Side-chain swaps in an antibody Fv against an XRE family regulator

The binder covered a mostly helical surface, with two adjoining loops, on an XRE family transcriptional regulator from Burkholderiales. Every structure and outcome described here was computed, and none has been tested at the bench.

Target sequence: MAKRASYRDHHRMQRVSGKRDDAGHLAAIGATVRARRLEFGVSQEALALLTGIDRSHMGRIERGQRNLTILNLIRIADALNISPSKLLKSSGL

Starting heavy and light variable domains: VH: EVQLVESGGGLVQPGGSLRLSCAASGFTFDLDDMNWVRQAPGKGLEWVSWINNEGNKTYYADSVKGRFTISRDNAKNSLSLQMNSLRDEDTAVYYCAREMIVAGIRSLNVWGQGTTVTVSS VL: DIQMTQSPSSVSASVGDRVTITCRASQGISKNLAWYQQKPGKAPKFLIYAAALLKSGVPSRFSGSGSGTDFTLTISSLQPEDFATYYCLQGYEFPYTFGGGTKVEIK

The predicted pose of the binder on its target:
Amino acid sequence: MAKRASYRDHHRMQRVSGKRDDAGHLAAIGATVRARRLEFGVSQEALALLTGIDRSHMGRIERGQRNLTILNLIRIADALNISPSKLLKSSGL
Amino acid sequence: EVQLVESGGGLVQPGGSLRLSCAASGFTFDLDDMNWVRQAPGKGLEWVSWINNEGNKTYYADSVKGRFTISRDNAKNSLSLQMNSLRDEDTAVYYCAREMIVAGIRSLNVWGQGTTVTVSS
Amino acid sequence: DIQMTQSPSSVSASVGDRVTITCRASQGISKNLAWYQQKPGKAPKFLIYAAALLKSGVPSRFSGSGSGTDFTLTISSLQPEDFATYYCLQGYEFPYTFGGGTKVEIK
Repeated sequence: MAKRASYRDHHRMQRVSGKRDDAGHLAAIGATVRARRLEFGVSQEALALLTGIDRSHMGRIERGQRNLTILNLIRIADALNISPSKLLKSSGL
Repeated sequence: EVQLVESGGGLVQPGGSLRLSCAASGFTFDLDDMNWVRQAPGKGLEWVSWINNEGNKTYYADSVKGRFTISRDNAKNSLSLQMNSLRDEDTAVYYCAREMIVAGIRSLNVWGQGTTVTVSS
Repeated sequence: DIQMTQSPSSVSASVGDRVTITCRASQGISKNLAWYQQKPGKAPKFLIYAAALLKSGVPSRFSGSGSGTDFTLTISSLQPEDFATYYCLQGYEFPYTFGGGTKVEIK
């Protein structure tokens, strides 16, 4: 899977350039998710419950601090009734 | 902030016509399905009509089928309800409402303040 | 069509009382049930979606439960600002239908 148990060791040891999200893609995706969630009045806790994503991970995703998997992107988009492609387009991708 | 503002209500005689409008702001209008809901004086809420986000699919309550037409203009962020052949029982406050779809579950999360339609001789 | 039977039609209660309002669907609707609060002269206010999830900003004294056909809205300790009429709505299939409303009056 995209998520690995050795995140800390892998990323700590192999930060080739220090650019994790230099183009701001994760921040833009997170902002789009947060904006749509807030439009509906859905809490982060409720969205986490509806998607099956851990609540702390949901918070990091919205702040652009987590490199979310494609499957989690699809789950979030589905829960907020927006296609993954439209979510990415709204994020400037 | 998300806002819906209805207009076009008034006094009309039976058999007459009115067109209601709803101006939407503060959200991406073309992502969301829209509804009209009405409330007769002293009565409960009655769903009237629905239109999908693209404007190409509609549904109506039986009480208004054939007389009312829901439409939307996504370029102008507006929702409309054309009401023809009006009857006394159509007297109500008419609300436009934005549909929320979360995990496939539909509800009406944002409402305008309503516009009043009175059908009277 | 899905009929939503809401009860009671009215209730008189004192501040601090627990108030329970029920909606029954004429067929299974899973969790496709929303609750609204309406004060005189105002538009309905969205409280609960998916039977049990509170909209952000709704006080925690409000709770919803149920699935299938039987649903409840509970106000755990009634406050003066909770005087209003409450409606359930099913969004499971067209036509969308509301319950008949429950008027909560302060004793």

Numbering runs sequentially along each chain, without an antibody scheme. In the starting model, the heavy chain reached from target R36, E39 and F40 across to A79, N81 and K86, while the light chain lay against target G41, V42 and L50. Each trial was made on the best design so far, called the parent sequence.

Trial 1. The first swaps were heavy R98K + G104R, both in CDR-H3. R98 had rested on target E39 and F40, holding E39 by a salt bridge and a hydrogen bond to its backbone; G104 had no steady partner. The pair was predicted to enhance affinity and was kept. K98 retained only the packing on E39, but R104 formed a salt bridge with target D78, a plausible source of the gain. Heavy V2 and A103 also picked up target E39 and L50, respectively.

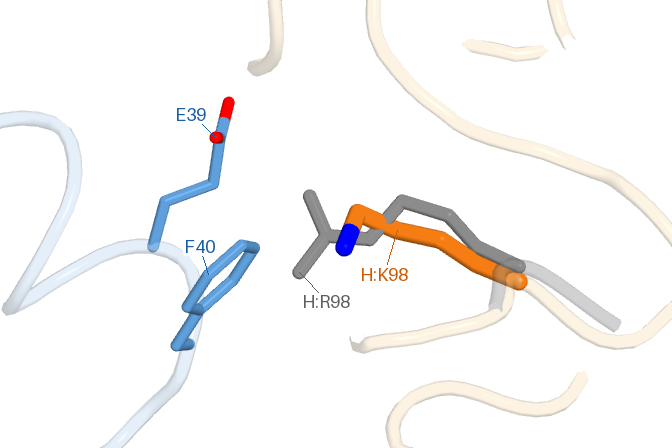
Heavy R98K beside target E39 and F40, with the old side chain gray, the new one orange and target residues blue. The close-ups each come from a single predicted structure, whose polar contacts are dashed; a bond that most other predictions lack is treated as absent in the text.

Trial 2. Heavy F27N replaced a CDR-H1 ring that had leaned on target E39. The modelled interaction was weaker than that of the parent sequence, which stood. N27 made no lasting contact, heavy D32 lost its salt bridge to target R36, and heavy A103 left target L50. The ring may have both covered E39 and braced its own loop.

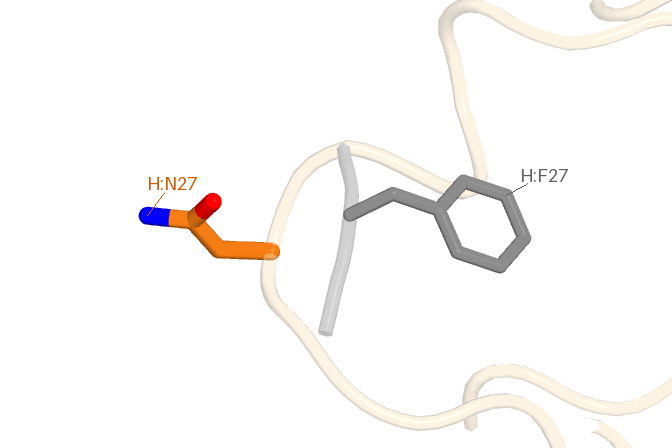
Heavy F27N, with the old binder laid onto the new pose.

Trial 3. Heavy I101P + heavy R104F + light L53I changed the partners of target N81, D78 and L50, respectively, the last in CDR-L2. In the prediction, the set seemed highly unfavorable to binding, and it was dropped. No reliable pose emerged. Phenylalanine cannot form a salt bridge and proline could have distorted CDR-H3, but the effects could not be separated.

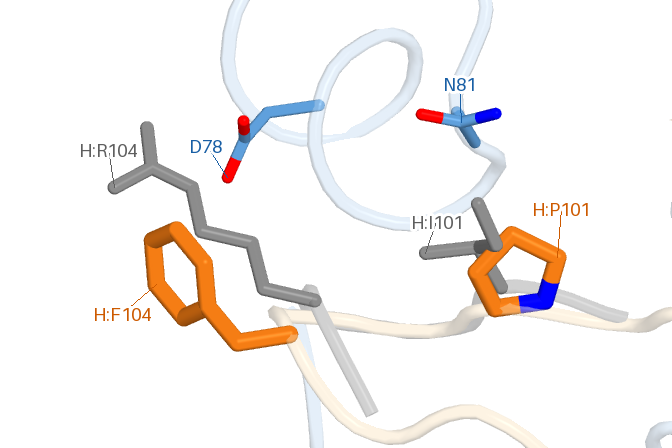
Heavy I101P + R104F, laid onto the earlier pose near target D78 and N81.

Trial 4. Heavy K98R + heavy I101T + light K55F altered residues that had touched target E39, N81 and G41, in that order. They left the computed hold looser and were not kept. All three partners remained, and R98 regained its hydrogen bond to the E39 backbone. However, heavy V2 left E39, and light S56 lost one of its hydrogen bonds to G41. Those losses, or the smaller side chain at heavy 101, may have outweighed the regained bond.

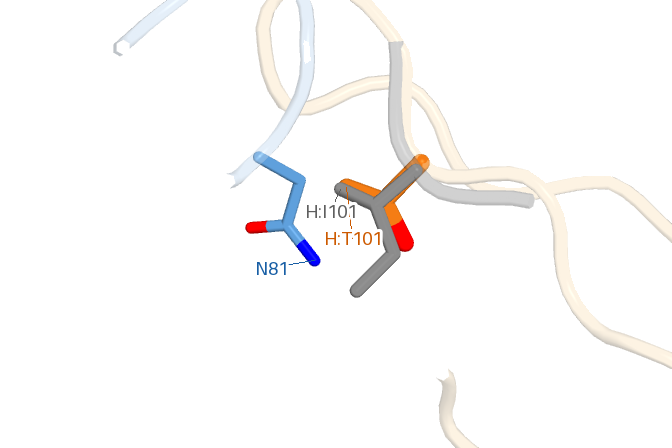
Heavy I101T next to target N81.

Trial 5. Heavy V102I added one carbon to a CDR-H3 side chain that had sat against target F40 and V42. Afterward the binder was expected to bind much tighter, and this became the parent sequence. I102 kept both partners and reached target L50, although light K55 drew back from target G41. The isoleucine probably filled this hydrophobic patch more completely.

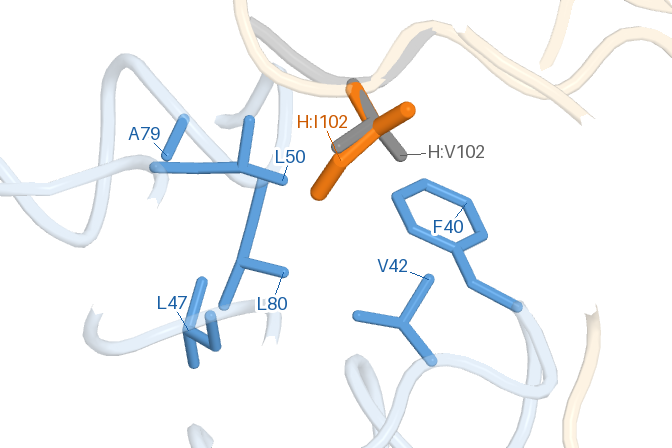
Heavy V102I among target F40, V42, L47, L50, A79 and L80.

Trial 6. Next came heavy T28D + heavy L108I + light K55Q. T28 in CDR-H1 had only grazed target E39, K55 in CDR-L2 had brushed target G41, and L108 in CDR-H3 had no steady contact. In silico this looked like an upgrade, and all three were carried forward. D28 paired with target K86, while Q55 lay on G41 and hydrogen-bonded to the target F40 backbone. Heavy K98 gained a salt bridge to E39, and I108 stayed off the target. The new polar contacts likely helped, though no swap was tested alone.

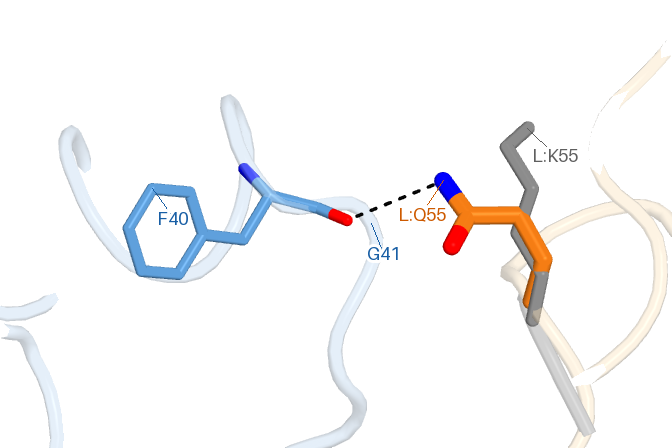
Light K55Q beside target F40 and G41.

Trial 7. Heavy D28E + heavy I102R + light S56K involved, respectively, the salt bridge to target K86, the packing on target F40, V42 and L50, and a backbone hydrogen bond with target G41. The combination was predicted to reduce affinity sharply and was discarded. The binder could not be placed with confidence. A charged arginine on the hydrophobic patch was the likeliest problem, though the other swaps may have contributed.

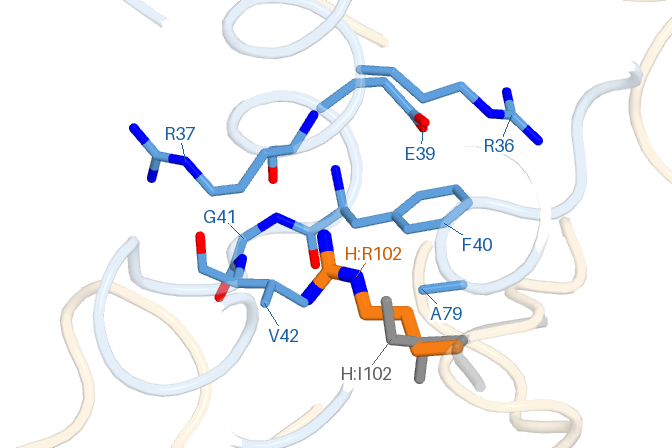
Heavy I102R, superposed on the earlier pose near target R36, E39, F40, V42 and A79.

Trial 8. Heavy L31I + I102M + A103L exchanged three nonpolar side chains. L31 in CDR-H1 had touched target R36, I82 and K86, and I102 the hydrophobic patch; A103 had met target L50 and bonded backbone to backbone with target A79. The modelled interaction was far weaker, so the parent sequence stayed. I31 lost R36, which now lay near the like charge of heavy K98. Yet M102 kept its partners, L103 added packing on A79, and hydrogen bonds appeared elsewhere, so the contacts did not readily explain so large a drop.

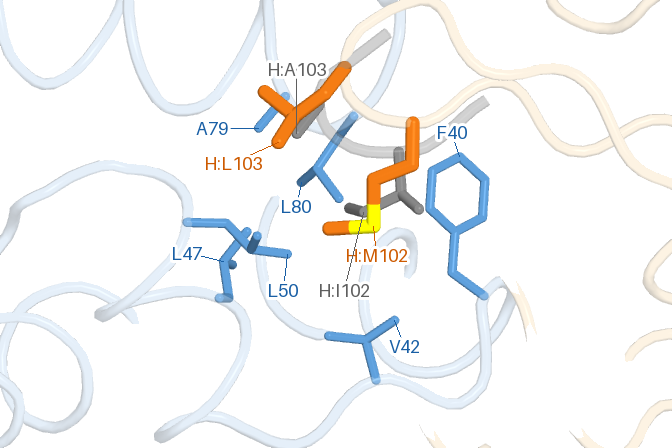
Heavy I102M + A103L against target F40, V42, L47, L50, A79 and L80.

Trial 9. Heavy R104L + N109Y replaced the arginine paired with target D78 and a CDR-H3 asparagine that had skimmed target E39 and F40. As computed, the pair appeared strongly unfavorable to binding and was set aside. Y109 hydrogen-bonded to E39 and lay on F40, but L104 found no partner. Heavy I102 traded F40 for target L80, and heavy F27 left E39. The missing salt bridge probably mattered, and the tyrosine may have crowded its neighbors.

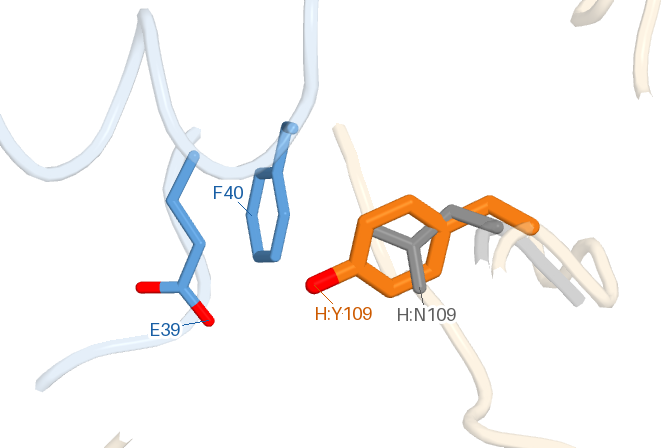
Heavy N109Y beside target E39 and F40.

Trial 10. Heavy I101N + heavy I102V + light Q55M changed the residues on target N81, the hydrophobic patch, and target F40 and G41, respectively. They left the predicted hold much looser and were dropped. N101 still met N81, but V102 touched only F40, and M55 stayed on G41 without the bond to the F40 backbone. Thinner packing at 102 would agree with trial 5, though all three swaps could have played a part.

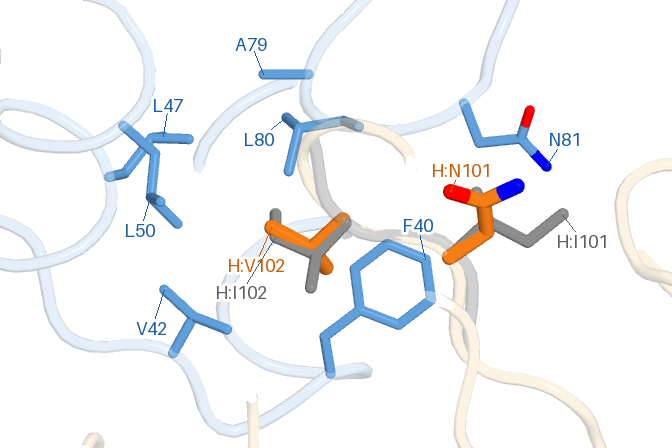
Heavy I102V + I101N with target F40, V42, L50 and N81.

Trial 11. Heavy M100V + A103I put β-branched residues into CDR-H3, where M100 had rested on target F40 and A103 had engaged target L50 and the A79 backbone. The binder was then expected to bind far more loosely, and neither swap was kept. The pose was too uncertain to read. Together with trial 8, this suggested little room at 103, although neither trial isolated that position.

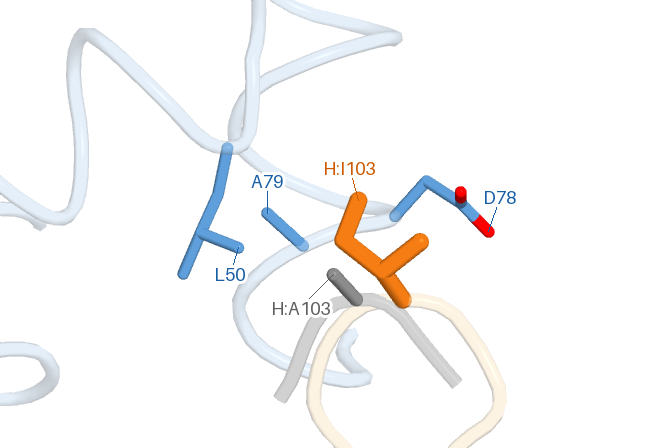
Heavy A103I near target L50, D78 and A79.

Trial 12. Heavy D28F + M100I + I102G replaced the partners of target K86, target F40 and the whole hydrophobic patch, in that order. In silico this looked like a severe downgrade, and the parent sequence stood. There was no dependable pose to inspect. Glycine presumably left the patch uncovered, and phenylalanine offered K86 no opposing charge.

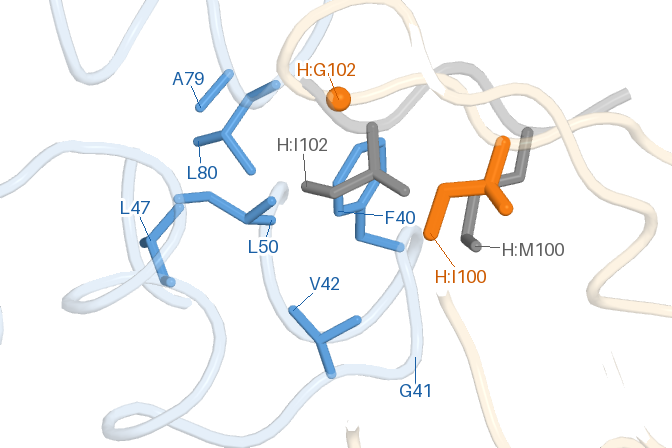
Heavy I102G + M100I with target F40, V42, L47, L50 and L80.

Trial 13. In heavy D32N + I101N + R104H, the old D32 of CDR-H1 had formed a salt bridge with target R36 while lying near target E39. I101 had touched target N81, and R104 had paired with target D78. The set was predicted to reduce affinity greatly and was discarded. N32 scarcely reached R36 or E39, N101 stayed on N81, and H104 lay against D78 with a hydrogen bond. Heavy K98 lost its salt bridge, heavy L31 left target I82, and heavy D28 approached the like charge of E39. The loss of charge pairing probably accounted for much of the decline.

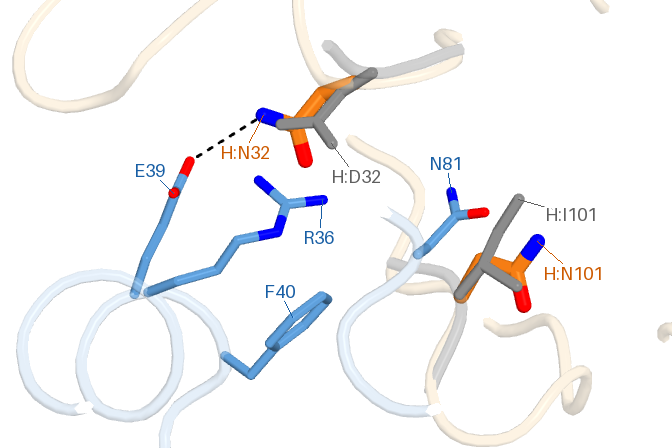
Heavy I101N + D32N with target R36, E39, F40 and N81.

Trial 14. Heavy R104K exchanged the basic residue paired with target D78 for another. The modelled interaction roughly matched that of the parent sequence, which kept its arginine. K104 formed the same salt bridge, suggesting that positive charge mattered more here than the shape of the group carrying it.

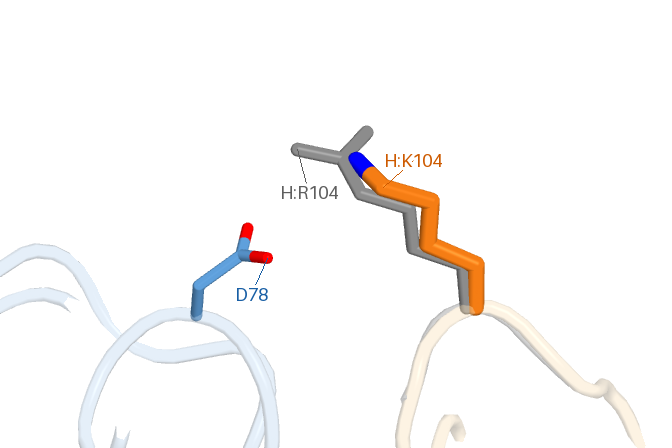
Heavy R104K facing target D78.

Trial 15. Heavy I101F put a ring where isoleucine had rested on target N81. By prediction, it seemed very unfavorable to binding and was not kept. F101 still touched N81, so the contacts gave no explanation. Perhaps isoleucine's particular shape supported the CDR-H3 conformation, since variants carrying proline, threonine or asparagine here also fared worse, albeit alongside other swaps.

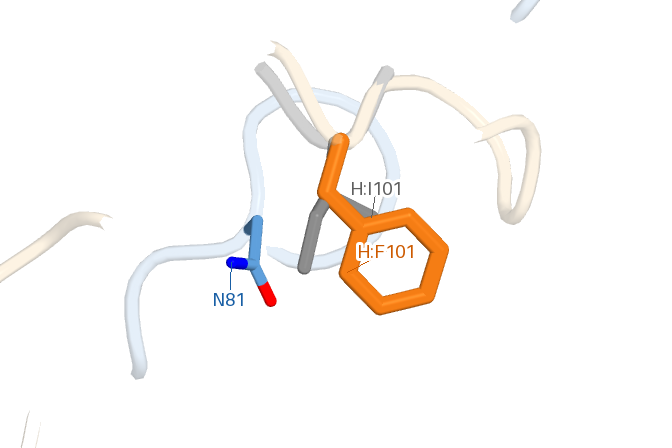
Heavy I101F next to target N81.

The best design was that of trial 6, carrying heavy T28D + R98K + V102I + G104R + L108I and light K55Q. It was predicted to bind far better than the start, with a confidently modelled interface.

Final sequences: VH: EVQLVESGGGLVQPGGSLRLSCAASGFDFDLDDMNWVRQAPGKGLEWVSWINNEGNKTYYADSVKGRFTISRDNAKNSLSLQMNSLRDEDTAVYYCAKEMIIARIRSINVWGQGTTVTVSS VL: DIQMTQSPSSVSASVGDRVTITCRASQGISKNLAWYQQKPGKAPKFLIYAAALLQSGVPSRFSGSGSGTDFTLTISSLQPEDFATYYCLQGYEFPYTFGGGTKVEIK

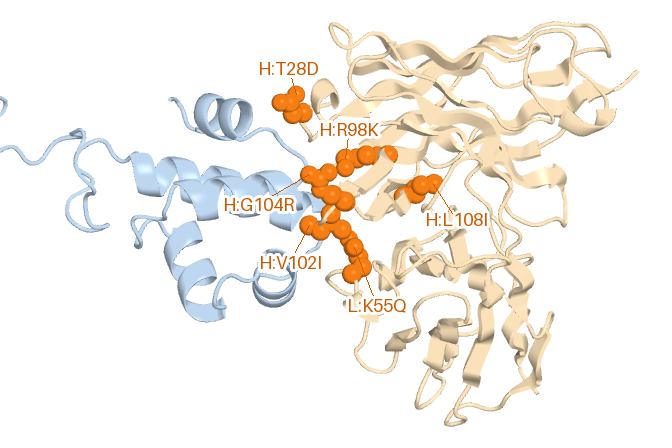
The final complex, with the target pale blue, the binder pale orange and side chains that differ from the start as orange spheres.

Against this target, the predictions favored a closely fitted nonpolar center ringed by complementary charges. Isoleucine at heavy 102 covered target F40, V42 and L50, flanked by heavy M100, I101 and a small A103 whose backbone bonded to target A79. Around these, the favored design placed acids at heavy 28 and 32 against target K86 and R36, lysine at heavy 98 against target E39, and arginine at heavy 104 against target D78, where lysine served about as well. Heavy F27 and L31 and light Y49 and L53 added packing, while light Q55 and S56 hydrogen-bonded to the target backbone at F40 and G41.

The clearest things to avoid, judging from single swaps, were asparagine at heavy 27, phenylalanine at heavy 101 and the shorter valine at heavy 102. Combined swaps argued, less directly, against charge or glycine at heavy 102, bulk at heavy 103, β-branching at heavy 100, and neutralizing the charged rim.